Mutations at the interface of a nanobody with an Acinetobacter DUF6984 protein

The starting design was a nanobody (VHH) modelled against a DUF6984 domain-containing protein from Acinetobacter, with its three CDRs lying across several target strands and the neighbouring loops. All structures and binding outcomes described here came from computation, not from experiment.

Target sequence: MKLLTIDEIFIIKSLIEISQIKINIPVALDKCYSIPMNDGGMGSFKIIYPEEICSDFGELTTTGTQIDYSDHGKYVNIALFIDRNFIPREIDSFVGDSSSLTEPFKIENIKKIYLI

Starting nanobody: DVQLVESGGGLVQAGGSLRLSCAASGFTISLYYMYWGRQAPGKGREWVSFIQPYRGGTAYASSVKGRFTISRDNAKNTLYLQMNNLKPEDTALYYCAKANGGSSPARIASWGQGTQVTVSS

The predicted pose of the binder on its target:
Amino acid sequence: MKLLTIDEIFIIKSLIEISQIKINIPVALDKCYSIPMNDGGMGSFKIIYPEEICSDFGELTTTGTQIDYSDHGKYVNIALFIDRNFIPREIDSFVGDSSSLTEPFKIENIKKIYLI
Amino acid sequence: DVQLVESGGGLVQAGGSLRLSCAASGFTISLYYMYWGRQAPGKGREWVSFIQPYRGGTAYASSVKGRFTISRDNAKNTLYLQMNNLKPEDTALYYCAKANGGSSPARIASWGQGTQVTVSS
Repeated sequence: MKLLTIDEIFIIKSLIEISQIKINIPVALDKCYSIPMNDGGMGSFKIIYPEEICSDFGELTTTGTQIDYSDHGKYVNIALFIDRNFIPREIDSFVGDSSSLTEPFKIENIKKIYLI
Repeated sequence: DVQLVESGGGLVQAGGSLRLSCAASGFTISLYYMYWGRQAPGKGREWVSFIQPYRGGTAYASSVKGRFTISRDNAKNTLYLQMNNLKPEDTALYYCAKANGGSSPARIASWGQGTQVTVSS
């Protein structure tokens, strides 16, 4: 478990900012952590809020906001998932050819941020 | 109570077509990643296709791209797989699945029982 990076915070904030859903951020993101998900290295991660004990928030739904991202020419789709209380819980990253990300997320690789 | 019920499988000659259905209850399919997967005899389970929530963006395994089409009817809460130009290697138990999160395999929460597709040469 590690603190969210500047790039990860930018991704999360960007997906929140364009969302038409009221998003509840209980603690400033620079105090939050990430845990990689077991997705074959595609870059999906859980957002962990300090002092929070529960790790099972049930079903998550997307905000409908997405990022088109380029990983050295590979298409990557990034989306935000929230719980029933509208708290961001996961960043979902899907690499189009199902391979791993080449490197950690970088802001300069973002191509488009949009609402579905 | 989440339920996924597949139907539409059967025996078909190579080059033929089948349309699979997955009737969902207990949740609204347009809010989740929905999958088709298959398992051939003596092989592991492989994903075939998925459809994203809301927009309904689709993805396909390379072995079926251009031949199979995933779709959904939100009013009927039903997921479909149109399979054209079927080949003997498409023979498998086909099942649909619901994720309780994004596209990560770790988020797949529920599977149906499956419908058998057999393609004769």

Residues are numbered sequentially along each chain, not by an antibody scheme. In CDR1, Y32 lay against target E59 and hydrogen-bonded to it, while Y33 rested on target F81. In CDR2, F50 met target F94, Q52 hydrogen-bonded to target N77, Y54 leaned on target T62, and R55 reached target Y114 and I116. In CDR3, K98 and R107 formed salt bridges with target E59 and E90, respectively, N100 paired with the backbone of target L60, and S103 hydrogen-bonded to target D92. Each variant carried one mutation in the parent, meaning the best nanobody up to that point.

1. G to A at position 102, in CDR3, was predicted to impair binding. The glycine had only grazed target F81 and D92, and the alanine variant could not be placed reliably on the target. An added methyl group can restrict a loop's backbone, but the contacts did not establish a cause. The parent was kept.

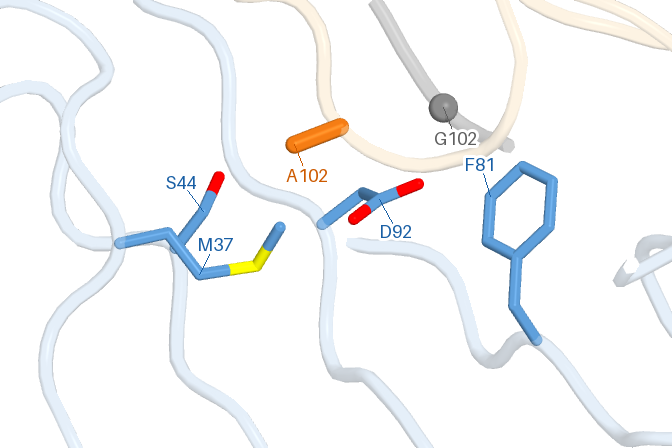
G to A at position 102 near target M37, S44, F81 and D92, with the old side chain in gray, the new one in orange and target residues in blue. Each close-up shows one of several predicted models, with close polar atoms joined by dashes; only those that persist from model to model count as bonds in the text.

2. N to F at position 100, in CDR3, was predicted to be harmful and was discarded. The asparagine had lain against target E59, with a backbone-to-backbone hydrogen bond to target L60. No dependable arrangement emerged with phenylalanine. A large nonpolar ring may have suited the acidic neighbour poorly and disturbed the backbone pairing.

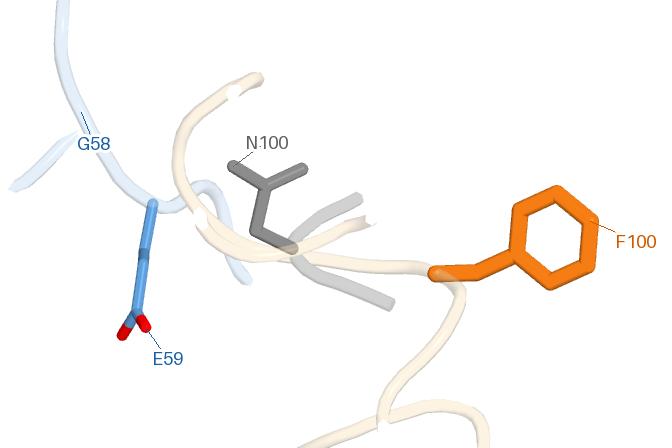
N to F at position 100, overlaid on the parent's pose, with target G58 and E59.

3. G to M at position 102 was predicted to be damaging. A long, flexible side chain replaced the glycine that had brushed target F81 and D92, and the nanobody's placement became uncertain. Although methionine often packs well against aromatic rings, there was no evidence that it did so here. Glycine stayed.

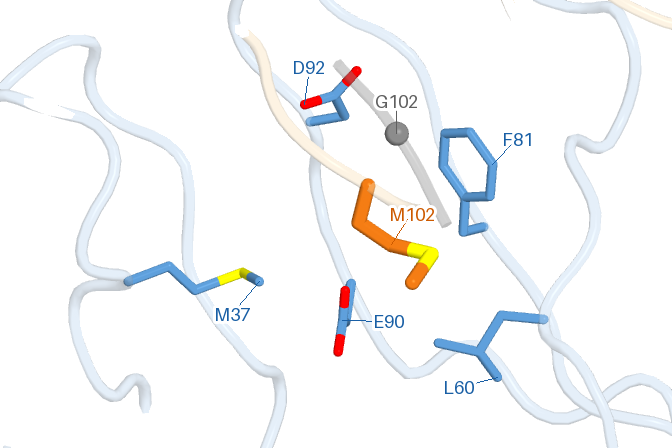
G to M at position 102, with target M37, L60, F81, E90 and D92.

4. G to Y at position 102 was also predicted to impair binding. In principle, tyrosine offered a ring for target F81 and a hydroxyl for target D92, the residues glycine had lightly touched. The modelled complex was too uncertain to support either interaction, and the parent was again retained.

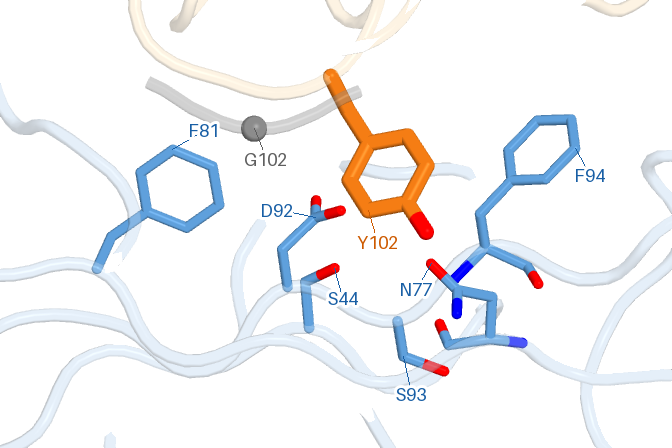
G to Y at position 102, overlaid on the parent's pose, with target residues including F81, D92 and F94.

5. P to A at position 53, in CDR2, was predicted to be harmless, with no clear gain. Proline had made no consistent target contact, and alanine only skimmed target T62 and I116. Elsewhere, nanobody W47 came to rest on target F94, nanobody Q52 hydrogen-bonded to target Q66, and nanobody P105 met target D39. These additions brought no net advantage, so proline was kept.

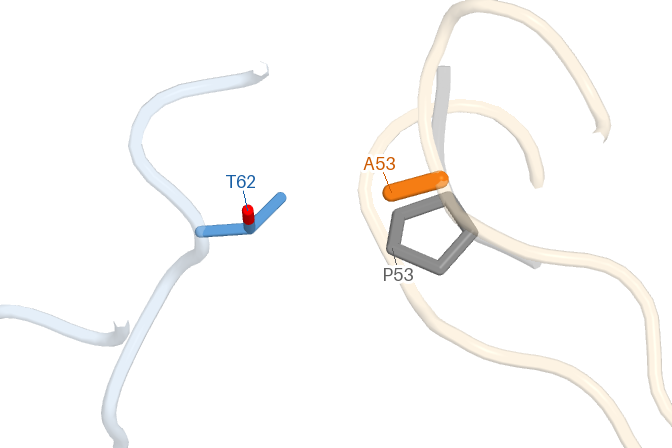
P to A at position 53, with target T62.

6. R to I at position 55, in CDR2, was predicted to improve binding. Arginine had hydrogen-bonded to target Y114 and lain against both Y114 and I116. Isoleucine instead settled against target N77, while in CDR3, S104 gained a hydrogen bond to the backbone of target N38. A compact, branched side chain may have fitted the strand surface at less cost in flexibility than arginine, although the CDR3 adjustment could also have contributed. This variant became the parent.

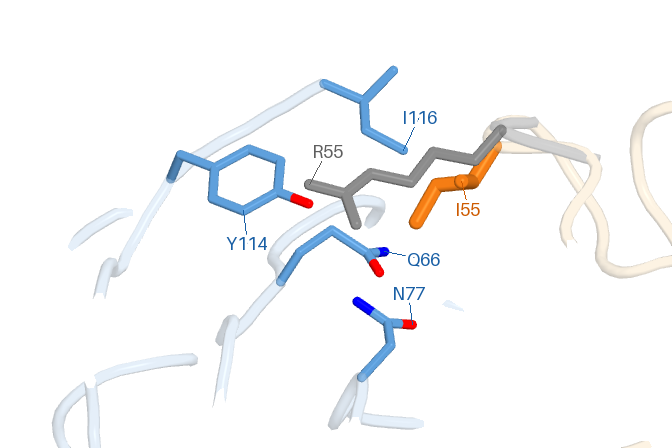
R to I at position 55, with the earlier nanobody overlaid on the new pose beside target Q66, N77, Y114 and I116.

7. T to L at position 58, in CDR2, was predicted to be harmful. Both side chains made only glancing contact with target F94 and G96, so the contacts did not explain the difference. Threonine's hydroxyl or its preference for an extended backbone may have served the nanobody itself. The mutation was dropped.

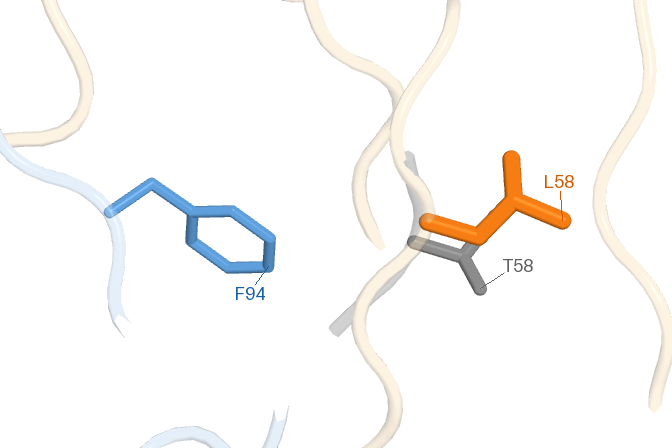
T to L at position 58, with target F94.

8. G to A at position 101, in CDR3, was predicted to be severely damaging. Glycine had made only faint contact with target L60 and F81, yet adding a methyl group left the complex without a trustworthy arrangement. The loop may have needed a very close approach here, or a backbone conformation that glycine adopts most easily. The parent stood.

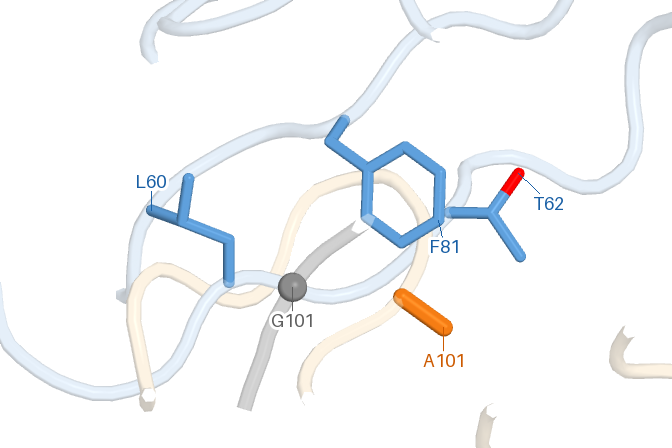
G to A at position 101, overlaid on the parent's pose, with target L60, T62 and F81.

9. S to L at position 104, in CDR3, was predicted to impair binding greatly. Serine had nestled against target M37 and hydrogen-bonded to the backbone of target N38, whereas the leucine variant could not be positioned with confidence. Leucine is bulkier and lacks a hydroxyl, and either difference could have spoiled the fit against this target loop. Serine was retained.

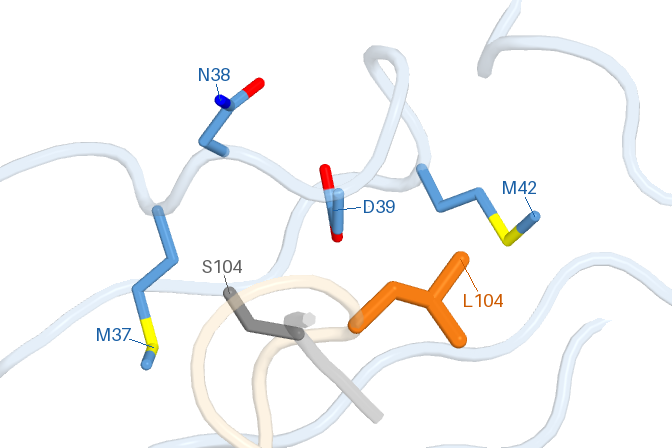
S to L at position 104, with target M37, N38, D39 and M42.

10. S to K at position 103, in CDR3, was predicted to be highly advantageous. Serine had engaged only target D92. Lysine preserved the backbone hydrogen bond to that residue, formed salt bridges with target D39 and D92, and hydrogen-bonded to target S44 and the backbone of target S93. It also packed along target D39, M42 and F94. The site appeared to suit both parts of lysine, offering nonpolar surface for its hydrocarbon stem and oxygen atoms for its charged tip. This variant, which also carried I55, became the parent.

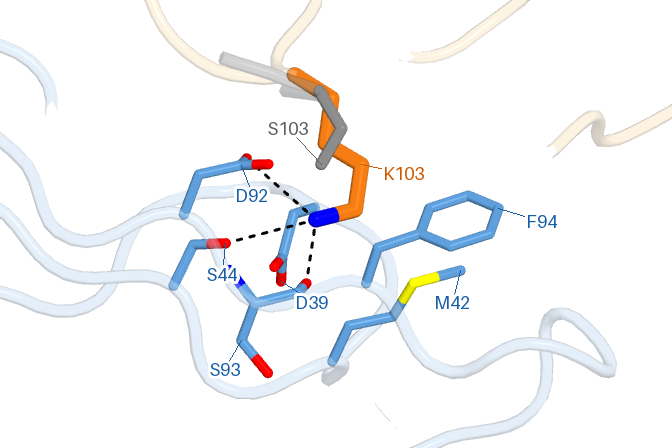
S to K at position 103, with target D39, M42, S44, D92, S93 and F94.

11. K to A at position 103 was predicted to be very harmful. Alanine held on to the backbone hydrogen bond with target D92 but lost the salt bridges, the other hydrogen bonds and the packing. This supported the view that the benefit had come from the lysine side chain rather than from removing serine. Lysine stayed.

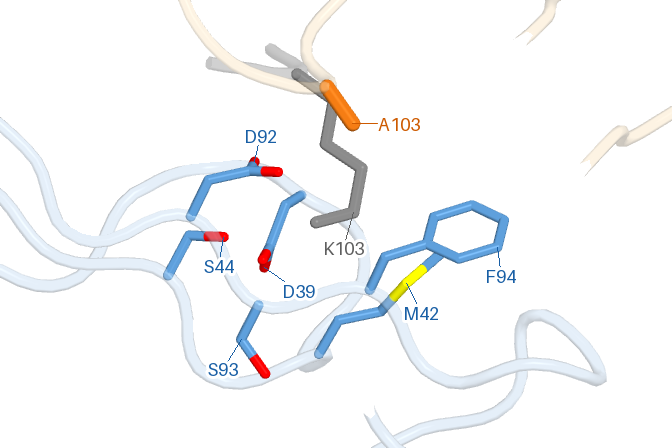
K to A at position 103, with target D39, M42, S44, D92, S93 and F94.

12. R to N at position 107, in CDR3, was predicted to be tolerated, leaving binding about the same. Arginine had rested on target L60 and formed a salt bridge with target E90, while asparagine simply hydrogen-bonded to E90. A neutral polar partner thus seemed sufficient, perhaps because the attraction of a salt bridge is partly offset by the cost of removing water from its charges. The parent was unchanged.

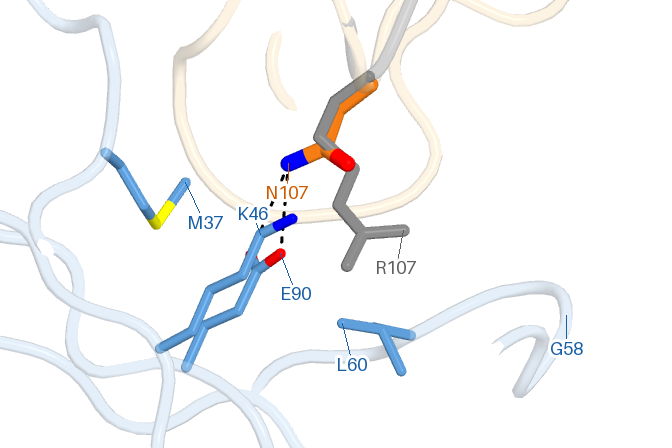
R to N at position 107, with target M37, K46, G58, L60 and E90.

13. G to L at position 101 was predicted to impair binding severely. Glycine had lightly brushed target L60, F81 and E90, and no reliable placement was found with leucine. Since alanine had fared similarly, the likeliest reading was that this position accommodated side chains poorly despite its hydrophobic neighbours. Glycine was kept.

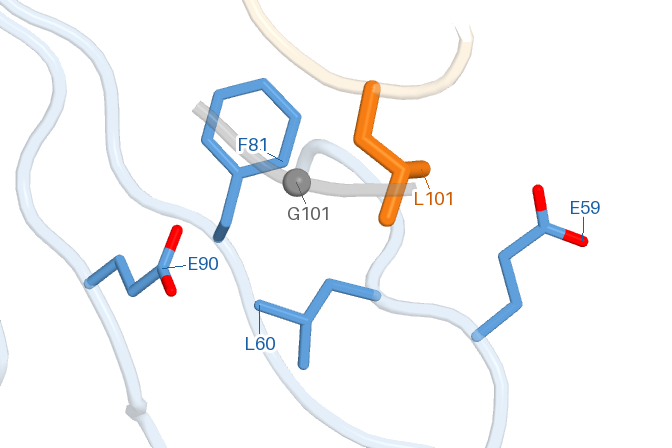
G to L at position 101, with target E59, L60, F81 and E90.

14. F to Y at position 50, in CDR2, was predicted to be helpful. Both rings lay against target F94, and the added hydroxyl showed no hydrogen bond to the target, so the contacts left the gain unexplained. Tyrosine may have preserved the aromatic packing while presenting a more polar edge to its surroundings. Y50 joined I55 and K103 in the new parent.

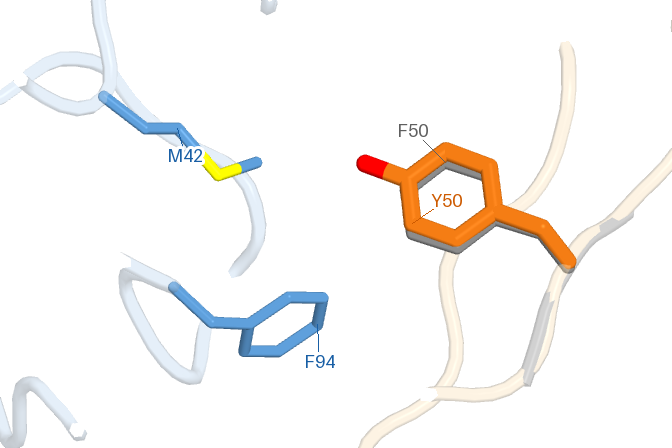
F to Y at position 50, with target M42 and F94.

15. Y to W at position 54, in CDR2, was predicted to be neutral. Tyrosine had covered target T62, G64 and I116, and tryptophan retained the packing against T62 and I116. This patch appeared to accept either aromatic side chain without rewarding the larger one, and tyrosine remained.

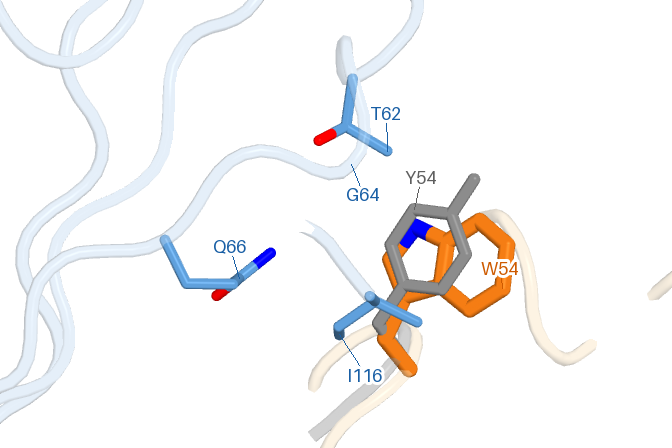
Y to W at position 54, with target T62, G64, Q66 and I116.

16. K to Y at position 98, in CDR3, was predicted to be damaging. Lysine had formed a salt bridge with target E59, whereas tyrosine found no lasting partner on the target. Losing the positive charge beside this acidic loop residue was a plausible cause. The mutation was not carried forward.

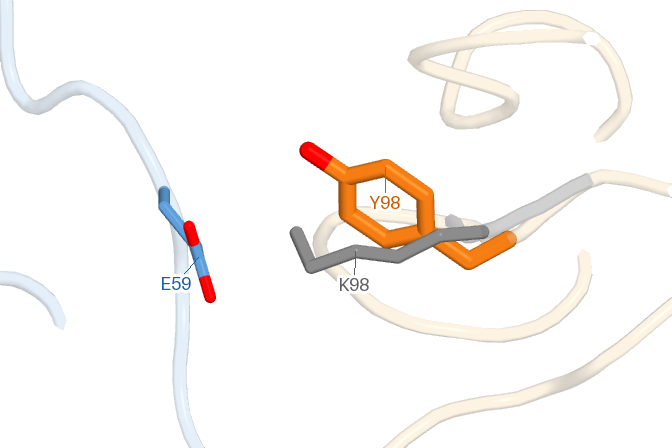
K to Y at position 98, with target E59.

17. G to T at position 102 was predicted to be tolerated, without clear benefit. Threonine kept the backbone hydrogen bond that glycine now made to target E90, added a side-chain hydrogen bond to it, and packed against target M37, F81, E90 and D92. Nanobody K103, however, lost its backbone hydrogen bond to target D92, possibly cancelling these gains. Threonine's hydroxyl and compact shape may explain why it fared better than alanine, methionine or tyrosine, but those had been tested in a different parent. Glycine was retained.

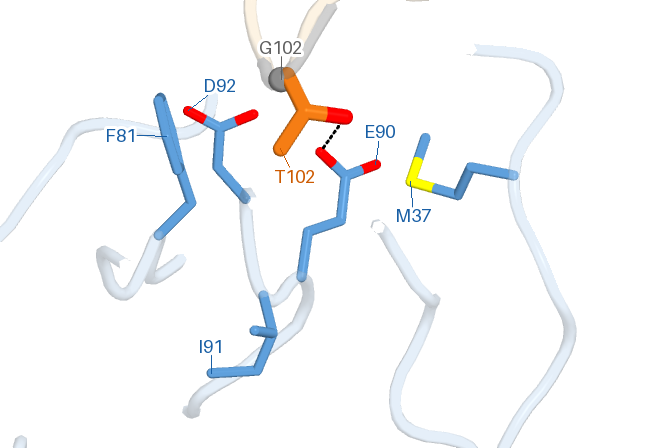
G to T at position 102, with target M37, F81, E90, I91 and D92.

18. Y to V at position 33, in CDR1, was predicted to be highly damaging. In the parent, tyrosine lay against target D92 and hydrogen-bonded to it, whereas the shorter valine made no sustained target contact. Nanobody Q52 switched its hydrogen bond from target N77 to D92, nanobody P53 and A59 met target T62 and F94, respectively, and nanobody P105 left target N38. This rearrangement apparently could not replace tyrosine's reach and hydroxyl, and the parent was kept.

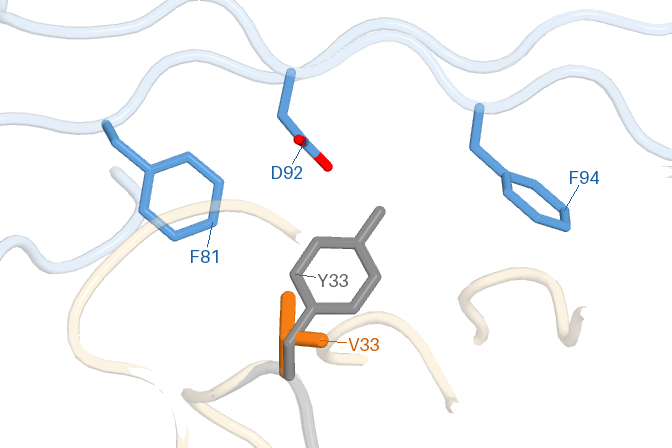
Y to V at position 33, with target F81, D92 and F94.

The best design overall was variant 14, which combined R to I at position 55, S to K at position 103 and F to Y at position 50. It was predicted to bind far better than the starting nanobody, and its interface was modelled with confidence.

Final nanobody: DVQLVESGGGLVQAGGSLRLSCAASGFTISLYYMYWGRQAPGKGREWVSYIQPYIGGTAYASSVKGRFTISRDNAKNTLYLQMNNLKPEDTALYYCAKANGGKSPARIASWGQGTQVTVSS

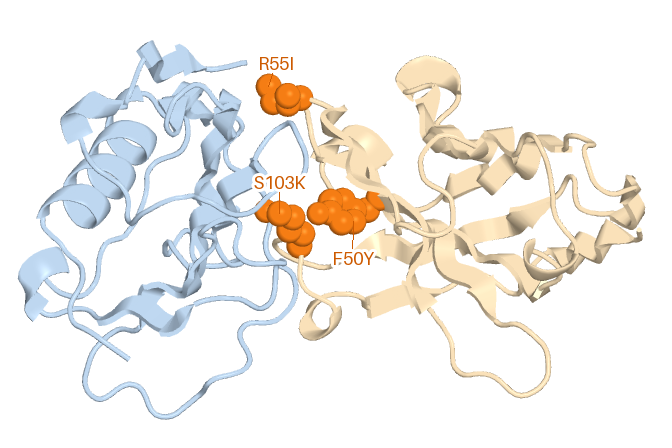
The whole final complex, with the target in pale blue, the nanobody in pale orange and the side chains that differ from the start as orange spheres.

Above all, the predictions favored a binder that complemented the target's acidic residues: a long, positively charged lysine at position 103 for target D39 and D92, a tyrosine at 33 reaching target D92, and a lysine at 98 for target E59. Charge mattered less at nanobody position 107, where asparagine served target E90 about as well as arginine. In CDR2, they favored tyrosine at 50 against target F94, either tyrosine or tryptophan at 54 over target T62 and I116, and a compact, nonpolar isoleucine at 55, which rested on target Q66 in the final model.

Around nanobody K103, the predictions favored small or polar residues: asparagine at 100, glycine at 101, glycine or threonine at 102, and serine at 104. They argued most strongly against adding a side chain at 101, placing leucine at 104, or cutting back the side chains at 33 and 103. Phenylalanine at 100, leucine at 58, tyrosine at 98, and alanine, methionine or tyrosine at 102 were also disfavored in the parents tested.